Biochemist: The target is a VRR-NUC domain-containing protein from a viral metagenome: MIVKLKISEADWQQTVIELAKLSGWSVAHFRSVRVQRKDGSVYYQTPVQADGSGFVDLILAKEGHSVVFAELKVGRNKPSPEQKAWLELLASCPNSQVFLWYPEDFEDVKWILLGGQNNETGGINHGR

The starting design is a 73-residue minibinder: DEELRKLLEIMLRFYLRNGVSLRDAVREIIREYGDGVEPILLEIFEEQAEEGNEEYLEQFIEYLEERRERERQ

Co-folded model of the target and the binder:
């Protein structure tokens, strides 16, 4: 089934979080916050200290499974250079699984979280 | 079971928020999990109707009636 996507990034994040929790995963979500500049303009950033620029949206953990790092995007949005650098670094770490998920990946996300295992490491994955 | 019901709720919410028609969402769910989930779907839509979203229940009943007509040929 081809889905024409109107889902917001926040709704997509909520969907993945709910699915993960249903499946027994512990989930940490690093939300963006609104920051107003001195001139009144607004931007968004994740308030993670040190090397936190571009850190992933989600960390998912379940006993007996590799840790999962996931970046969530909608539409034609792509990871920023900082986000891509973090995803690549995490993918180089042993015993981690790194994903970039779009709503079109929903069926694969469901499969991965509900009991399927992607044992492939060393790369950024989209689906199974 | 209760986990299956929660999963179906997540799937329905995802499909509907993505602009998938209720008919197509139900069809996909039944394709994947079998028609044995229809009573669970009915319960979900009945709860939505109690919360003010009667449209989903009405469409689901229409889907079931149309399916029954096809089975009678």
């Amino acid at each position: 089934m081809i889905v024409k996507l109107k889902i917001s990034e926040a709704d997509w994040q909520q969907t993945v979080i709910e699915l993960a929790k249903l499946s027994g995963w512990s989930v940490a979500h690093f939300r963006s916050v609104r920051v107003q500049r001195k001139d009144g303009s607004v931007y968004y950033q994740t308030p993670v200290q040190a090397d936190g620029s571009g850190f992933v949206d989600l960390i998912l953990a379940k006993e007996g499974h590799s840790v999962v790092f996931a970046e969530l995007k909608v539409g034609r949005n792509k990871p920023s250079p900082e986000q891509k650098a973090w995803l690549e670094l995490l993918a180089s770490c042993p015993n981690s699984q790194v994903f970039l998920w779009y709503p079109e990946d929903f069926e694969d996300v469901k499969w991965i979280l509900l009991g399927g295992q992607n044992n492939e490491t060393g790369g950024i994955n989209h689906g199974r | 079971d209760e986990e299956l019901r929660k999963l179906l709720e997540i799937m329905l919410r995802f499909y509907l928020r993505n602009g998938v028609s209720l008919r197509d969402a139900v069809r996909e769910i039944i394709r994947e999990y079998g028609d044995g989930v229809e009573p669970i779907l009915l319960e979900i839509f009945e709860e939505q109707a109690e919360e003010g979203n009667e449209e989903y229940l009405e469409q689901f009943i229409e889907y079931l009636e149309e399916r029954r007509e096809r089975e009678r040929q």

How does it sit?

Structural biologist: Every structure and outcome here is computed, not measured. The binder's first helix lays K6, L7 and I10 against target L22, with L7 also reaching target K110 and L114. Binder F14 nestles among target I7, W12, T15, P103 and F106. Binder R13 and R17 form salt bridges with target E18 and D11 respectively, and E32, on the second helix, pairs with target K110.

Biochemist: Each round mutates the best design so far, the template. Do L7Y and E32Y reduce affinity?

Structural biologist: Yes, predicted affinity falls sharply. The variant has no reliable placement, so its contacts are unknown. Tyrosine may be too bulky for the leucine's spot, and E32Y removes a charge, but the effects can't be separated.

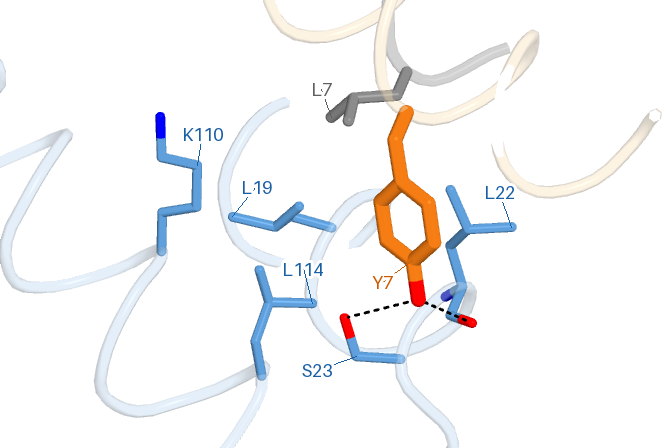
L7Y near target L22, K110 and L114, with the old side chain gray, the new one orange and target residues blue. In every panel, a dashed line is a polar contact in that particular model; some don't hold up in repeat predictions, and the text doesn't count them.

Biochemist: Suppose someone swaps in L7H and V20T. Is that an upgrade?

Structural biologist: No, a large predicted downgrade. H7 still meets target L22 and L114 but leaves K110, while T20, in a binder loop, just grazes target V3. Polar histidine probably suits those leucines poorly, though V20T may contribute.

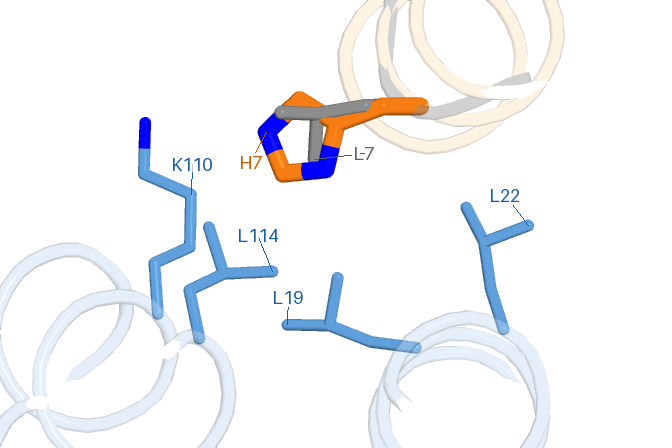
L7H beside target L19, L22, K110 and L114.

Biochemist: Does E32N disrupt association?

Structural biologist: Yes, modelled association weakens. Asparagine only brushes target E107 and K110. Losing the salt bridge to K110 seems to outweigh both relief from E107's like charge and a new contact between binder I10 and target L19.

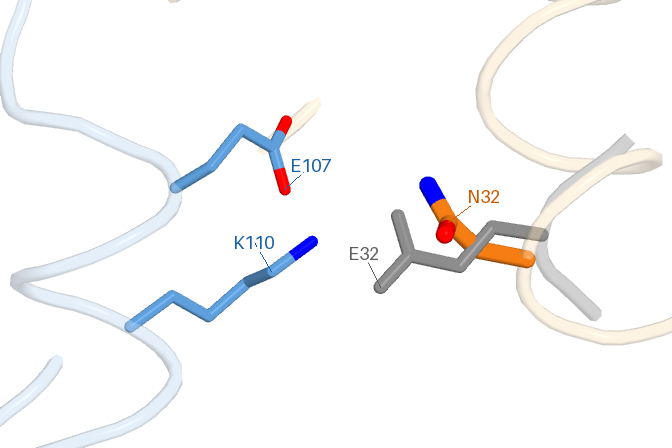
E32N beside target E107 and K110.

Biochemist: Does L7E alone reduce affinity?

Structural biologist: Yes, expected affinity drops steeply, and no dependable bound arrangement emerges. Putting a carboxylate against target L22 and L114 would probably strip away its water with little in return.

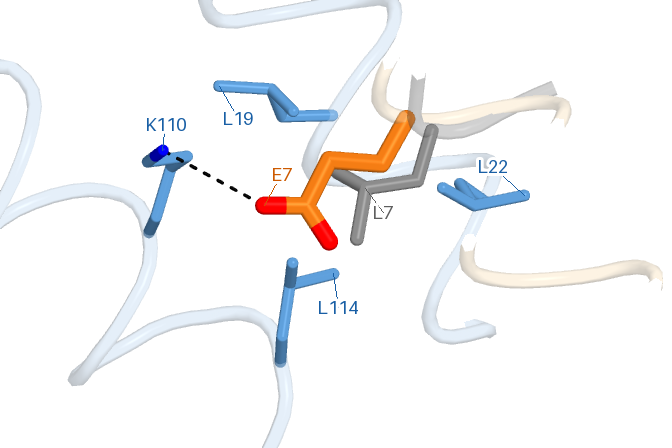
L7E near target L22, K110 and L114.

Biochemist: Would L7R with E32G be an upgrade?

Structural biologist: No, a large computed downgrade, again without a trustworthy placement. Arginine brings charge to the leucine's greasy patch, while glycine removes the salt bridge and may loosen the second helix. The starting design remains the template.

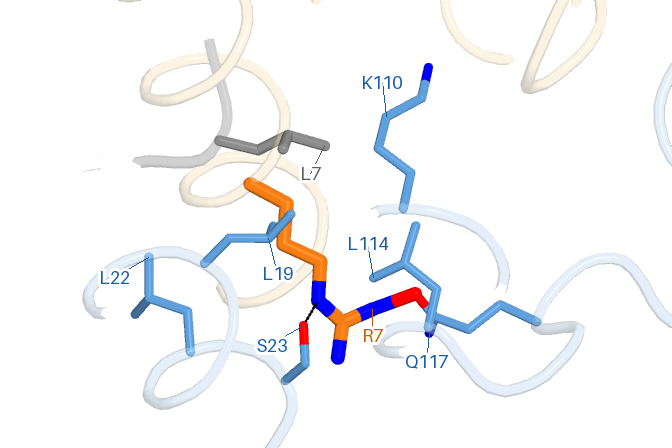
L7R near target L22, K110, L114 and Q117.

Biochemist: Does N18A disrupt association?

Structural biologist: No, predicted association improves, and N18A enters the template. At the end of the first helix, asparagine rests on target I7. Alanine instead meets target L5, and its backbone hydrogen-bonds to that of target K6. The smaller side chain may let the main chains approach.

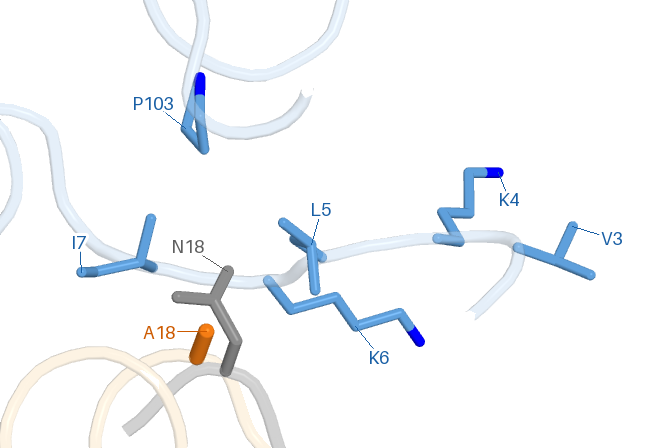
N18A beside target L5, K6 and I7.

Biochemist: Does A18E reduce affinity?

Structural biologist: Yes, computed affinity decreases. Glutamate leans on target I7 and hydrogen-bonds to its backbone, but gives up target L5 and the backbone bond with target K6. That looks a poor trade, and alanine stays.

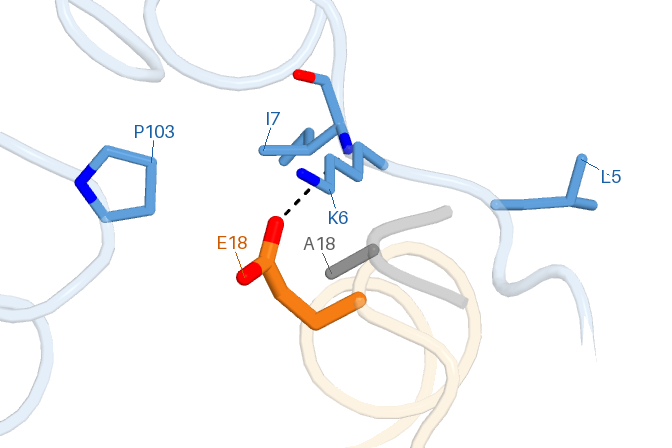
A18E beside target L5, K6 and I7.

Biochemist: Suppose F14K and Y15R go in. An upgrade?

Structural biologist: No, a large predicted downgrade, with no reliable docking. In the template, F14 fills a largely hydrophobic pocket, now including target L5, while Y15 touches target F106 and hydrogen-bonds to E107. Burying lysine in that pocket is a likely cost, but both rings disappear together.

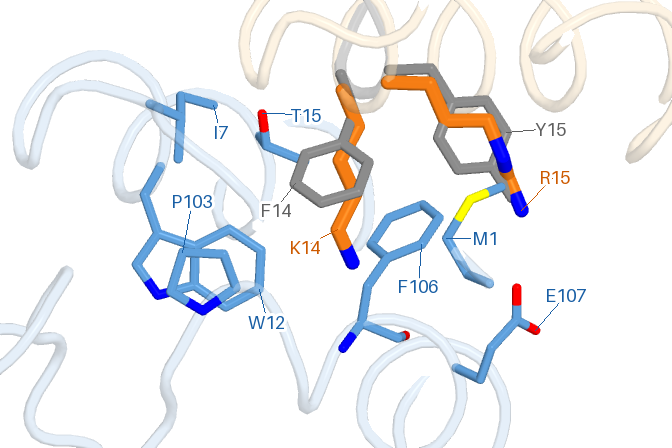
F14K and Y15R, laid onto the earlier design's pose, near target W12, F106 and E107.

Biochemist: Does E32N disrupt association on this template?

Structural biologist: No, modelled association is about unchanged, so glutamate stays. The bridge to target K110 goes again, leaving a faint touch on target E107. The contacts don't explain why the loss is tolerated now.

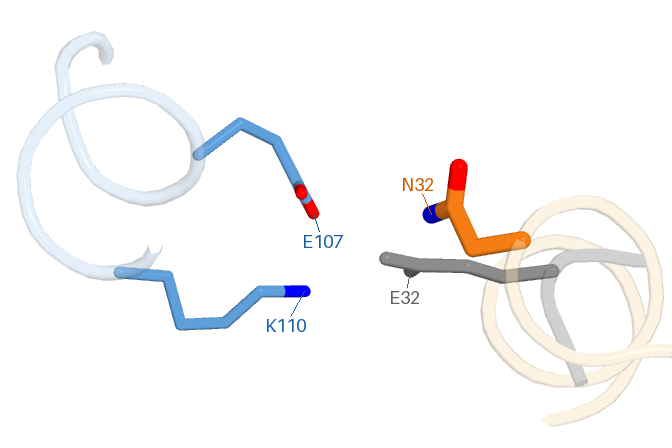
E32N near target E107 and K110.

Biochemist: Does E3D reduce affinity?

Structural biologist: No, predicted affinity seems steady, and the template stands. Either acid, early in the first helix, only skims target L22, so shortening it probably changes little.

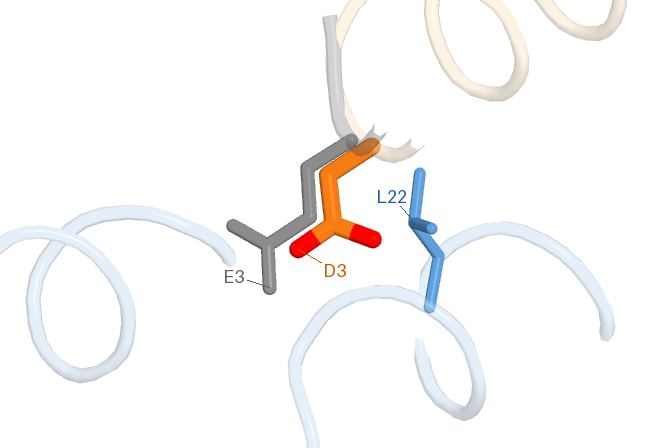
E3D beside target L22.

Biochemist: Would Y15F with R17M be an upgrade?

Structural biologist: No, a computed downgrade. F15 lacks the hydroxyl that bonds to target E107 and also loses target F106. M17 keeps arginine's contacts with target I7 and D11, but offers that acid no positive charge. Either mutation could be responsible.

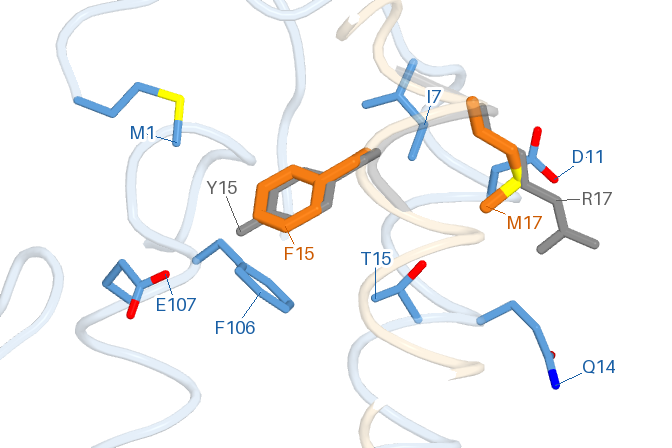
R17M and Y15F near target I7, D11, F106 and E107.

Biochemist: Do E3F and M11D disrupt association?

Structural biologist: No, association is predicted to strengthen, and both join the template. F3 lies against target L22 and L114, where glutamate hardly reaches. Binder D11 keeps methionine's contacts with target F106 and K110 and adds a salt bridge to that lysine. Both look favorable, but neither is tested alone. Elsewhere, binder R17 gains bonds to target T15 and E18, and binder R31 pairs with target E107. Binder E28 no longer sits near that acid, and binder Y15 loses target F106 and E107.

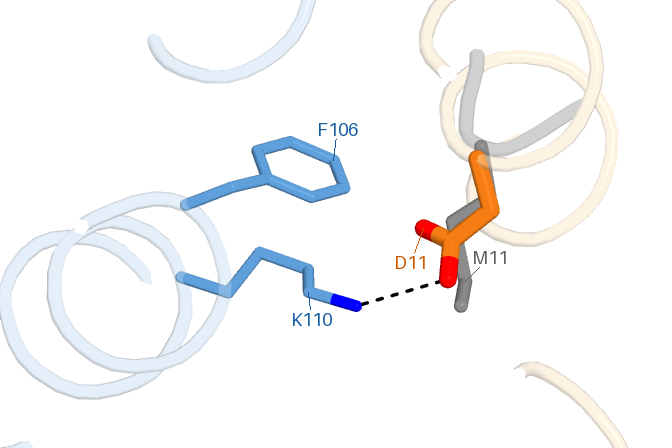
M11D beside target F106 and K110.

Biochemist: Do R17F and A18S reduce affinity?

Structural biologist: Yes, expected affinity decreases. Serine preserves alanine's contacts, whereas F17 keeps target I7 and D11 but loses the hydrogen bond to target T15 and the bridge to target E18. That points toward R17F without clearing serine.

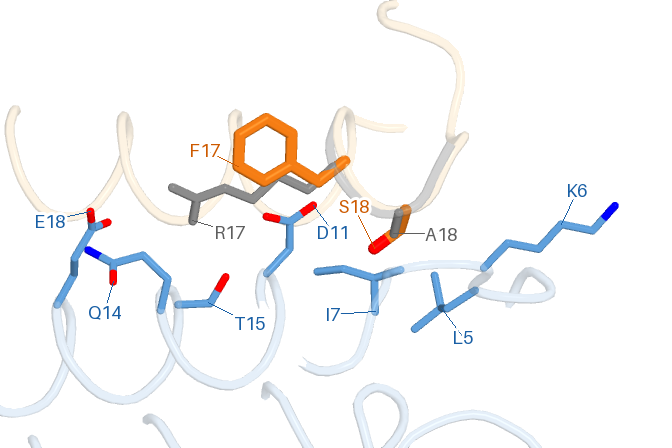
R17F and A18S near target L5, I7, D11, T15 and E18.

Biochemist: Suppose E32N goes into this template. An upgrade?

Structural biologist: No, the prediction is more of a wash, and it isn't kept. Asparagine trades the bridge to target K110 for a hydrogen bond to target E107, which loses binder R31 and now lies near the like charge of binder D11. Gains and losses may cancel.

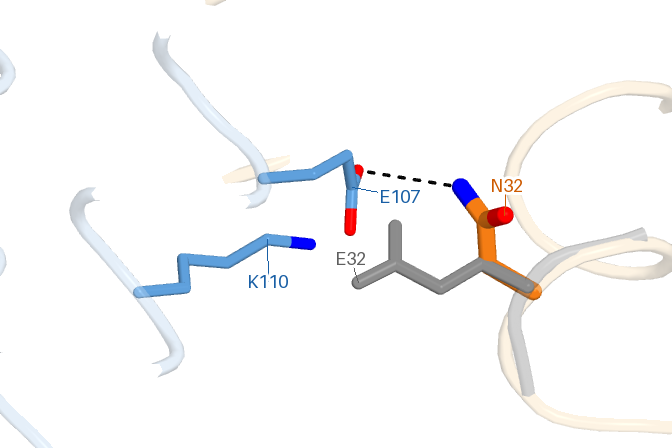
E32N with target E107 and K110.

Biochemist: Do G19P and R31E disrupt association?

Structural biologist: Yes, modelled association suffers. Loop position 19 grazes target K6 either way. Reversing the charge at 31 breaks the bridge to target E107, leaving a glancing contact with target M1. Binder R17 also loses its polar bonds and L7 loses target L114, although A18 gains a backbone bond to target I7. The reversal is a plausible cause, but so is proline's rigidity.

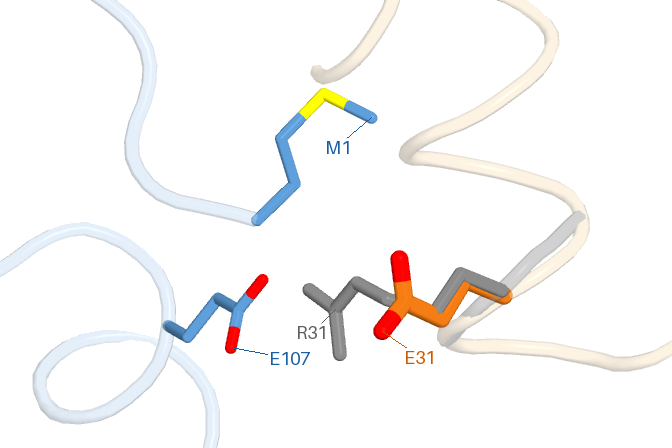
R31E near target M1 and E107.

Biochemist: Do Y15F and R17N reduce affinity?

Structural biologist: No, computed affinity holds about level, and the template stays. Y15 has already lost its bond to target E107, and F15 settles against target M1. N17 retains only target I7, so arginine's polar bonds are apparently dispensable or compensated here.

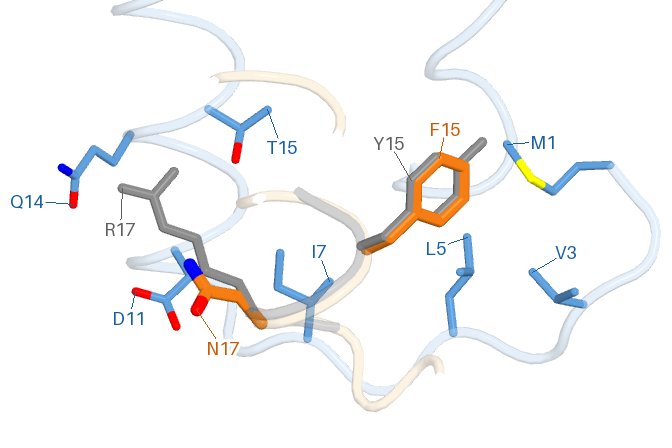
R17N and Y15F near target M1, I7, D11 and T15.

Biochemist: Would F3N with F14L be an upgrade?

Structural biologist: No, a predicted downgrade. N3 loses target L114 and scarcely reaches L22. L14 stays in the pocket but misses target I7 and P103, and binder R17 loses contacts too. New contacts from binder L7 and Y15 apparently don't make up for the two rings, whose separate contributions are unknown.

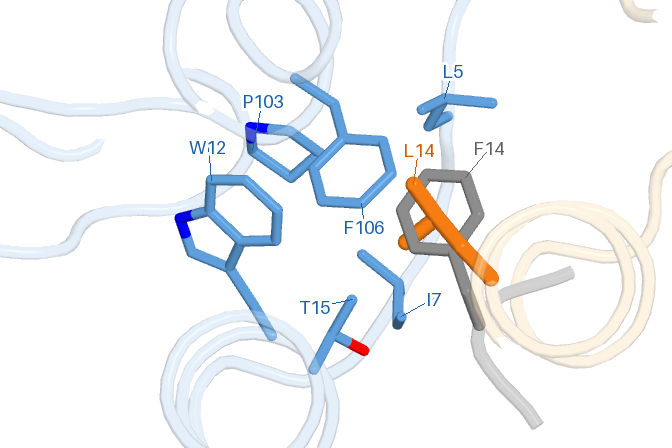
F14L among target I7, W12, P103 and F106.

Biochemist: Which design comes out best?

Structural biologist: The one carrying E3F, M11D and N18A, which has a confidently modelled interface and is predicted to bind far better than the start: DEFLRKLLEIDLRFYLRAGVSLRDAVREIIREYGDGVEPILLEIFEEQAEEGNEEYLEQFIEYLEERRERERQ

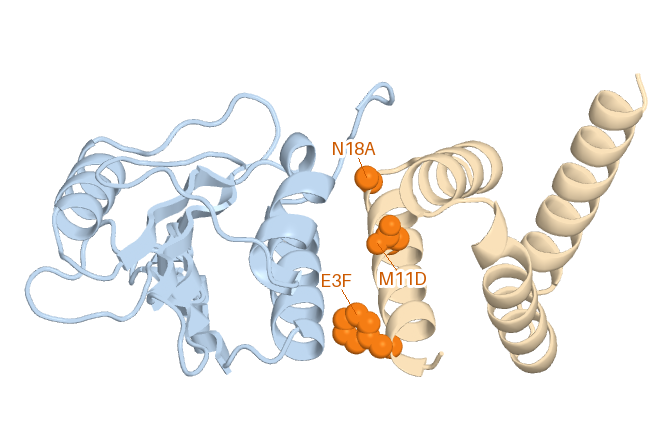
The final complex, target pale blue and binder pale orange, with the E3F, M11D and N18A side chains as orange spheres.

Biochemist: So what does this target want from a binder?

Structural biologist: The predictions favor a helix with two hydrophobic anchors. One is binder L7, flanked by F3 and I10, on the patch around target L22 and L114. The other is binder F14, in the pocket lined by target I7, W12, P103 and F106. At binder position 18 they favor a small alanine, seemingly because it allows backbone pairing with the target's loop. Complementary charges surround these anchors: binder D11 and E32 face target K110, binder R13 and R17 face target E18, and binder R31 faces target E107. Some of these look negotiable, since asparagine is tolerated at 32 on the later templates, and at 17 alongside Y15F.

The predictions disfavor charged, polar or bulky aromatic replacements for L7, and asparagine or glutamate at 18. On the weaker evidence of paired mutations, they also discourage shrinking or charging F14, a hydrophobic residue at 17, and an acid at 31.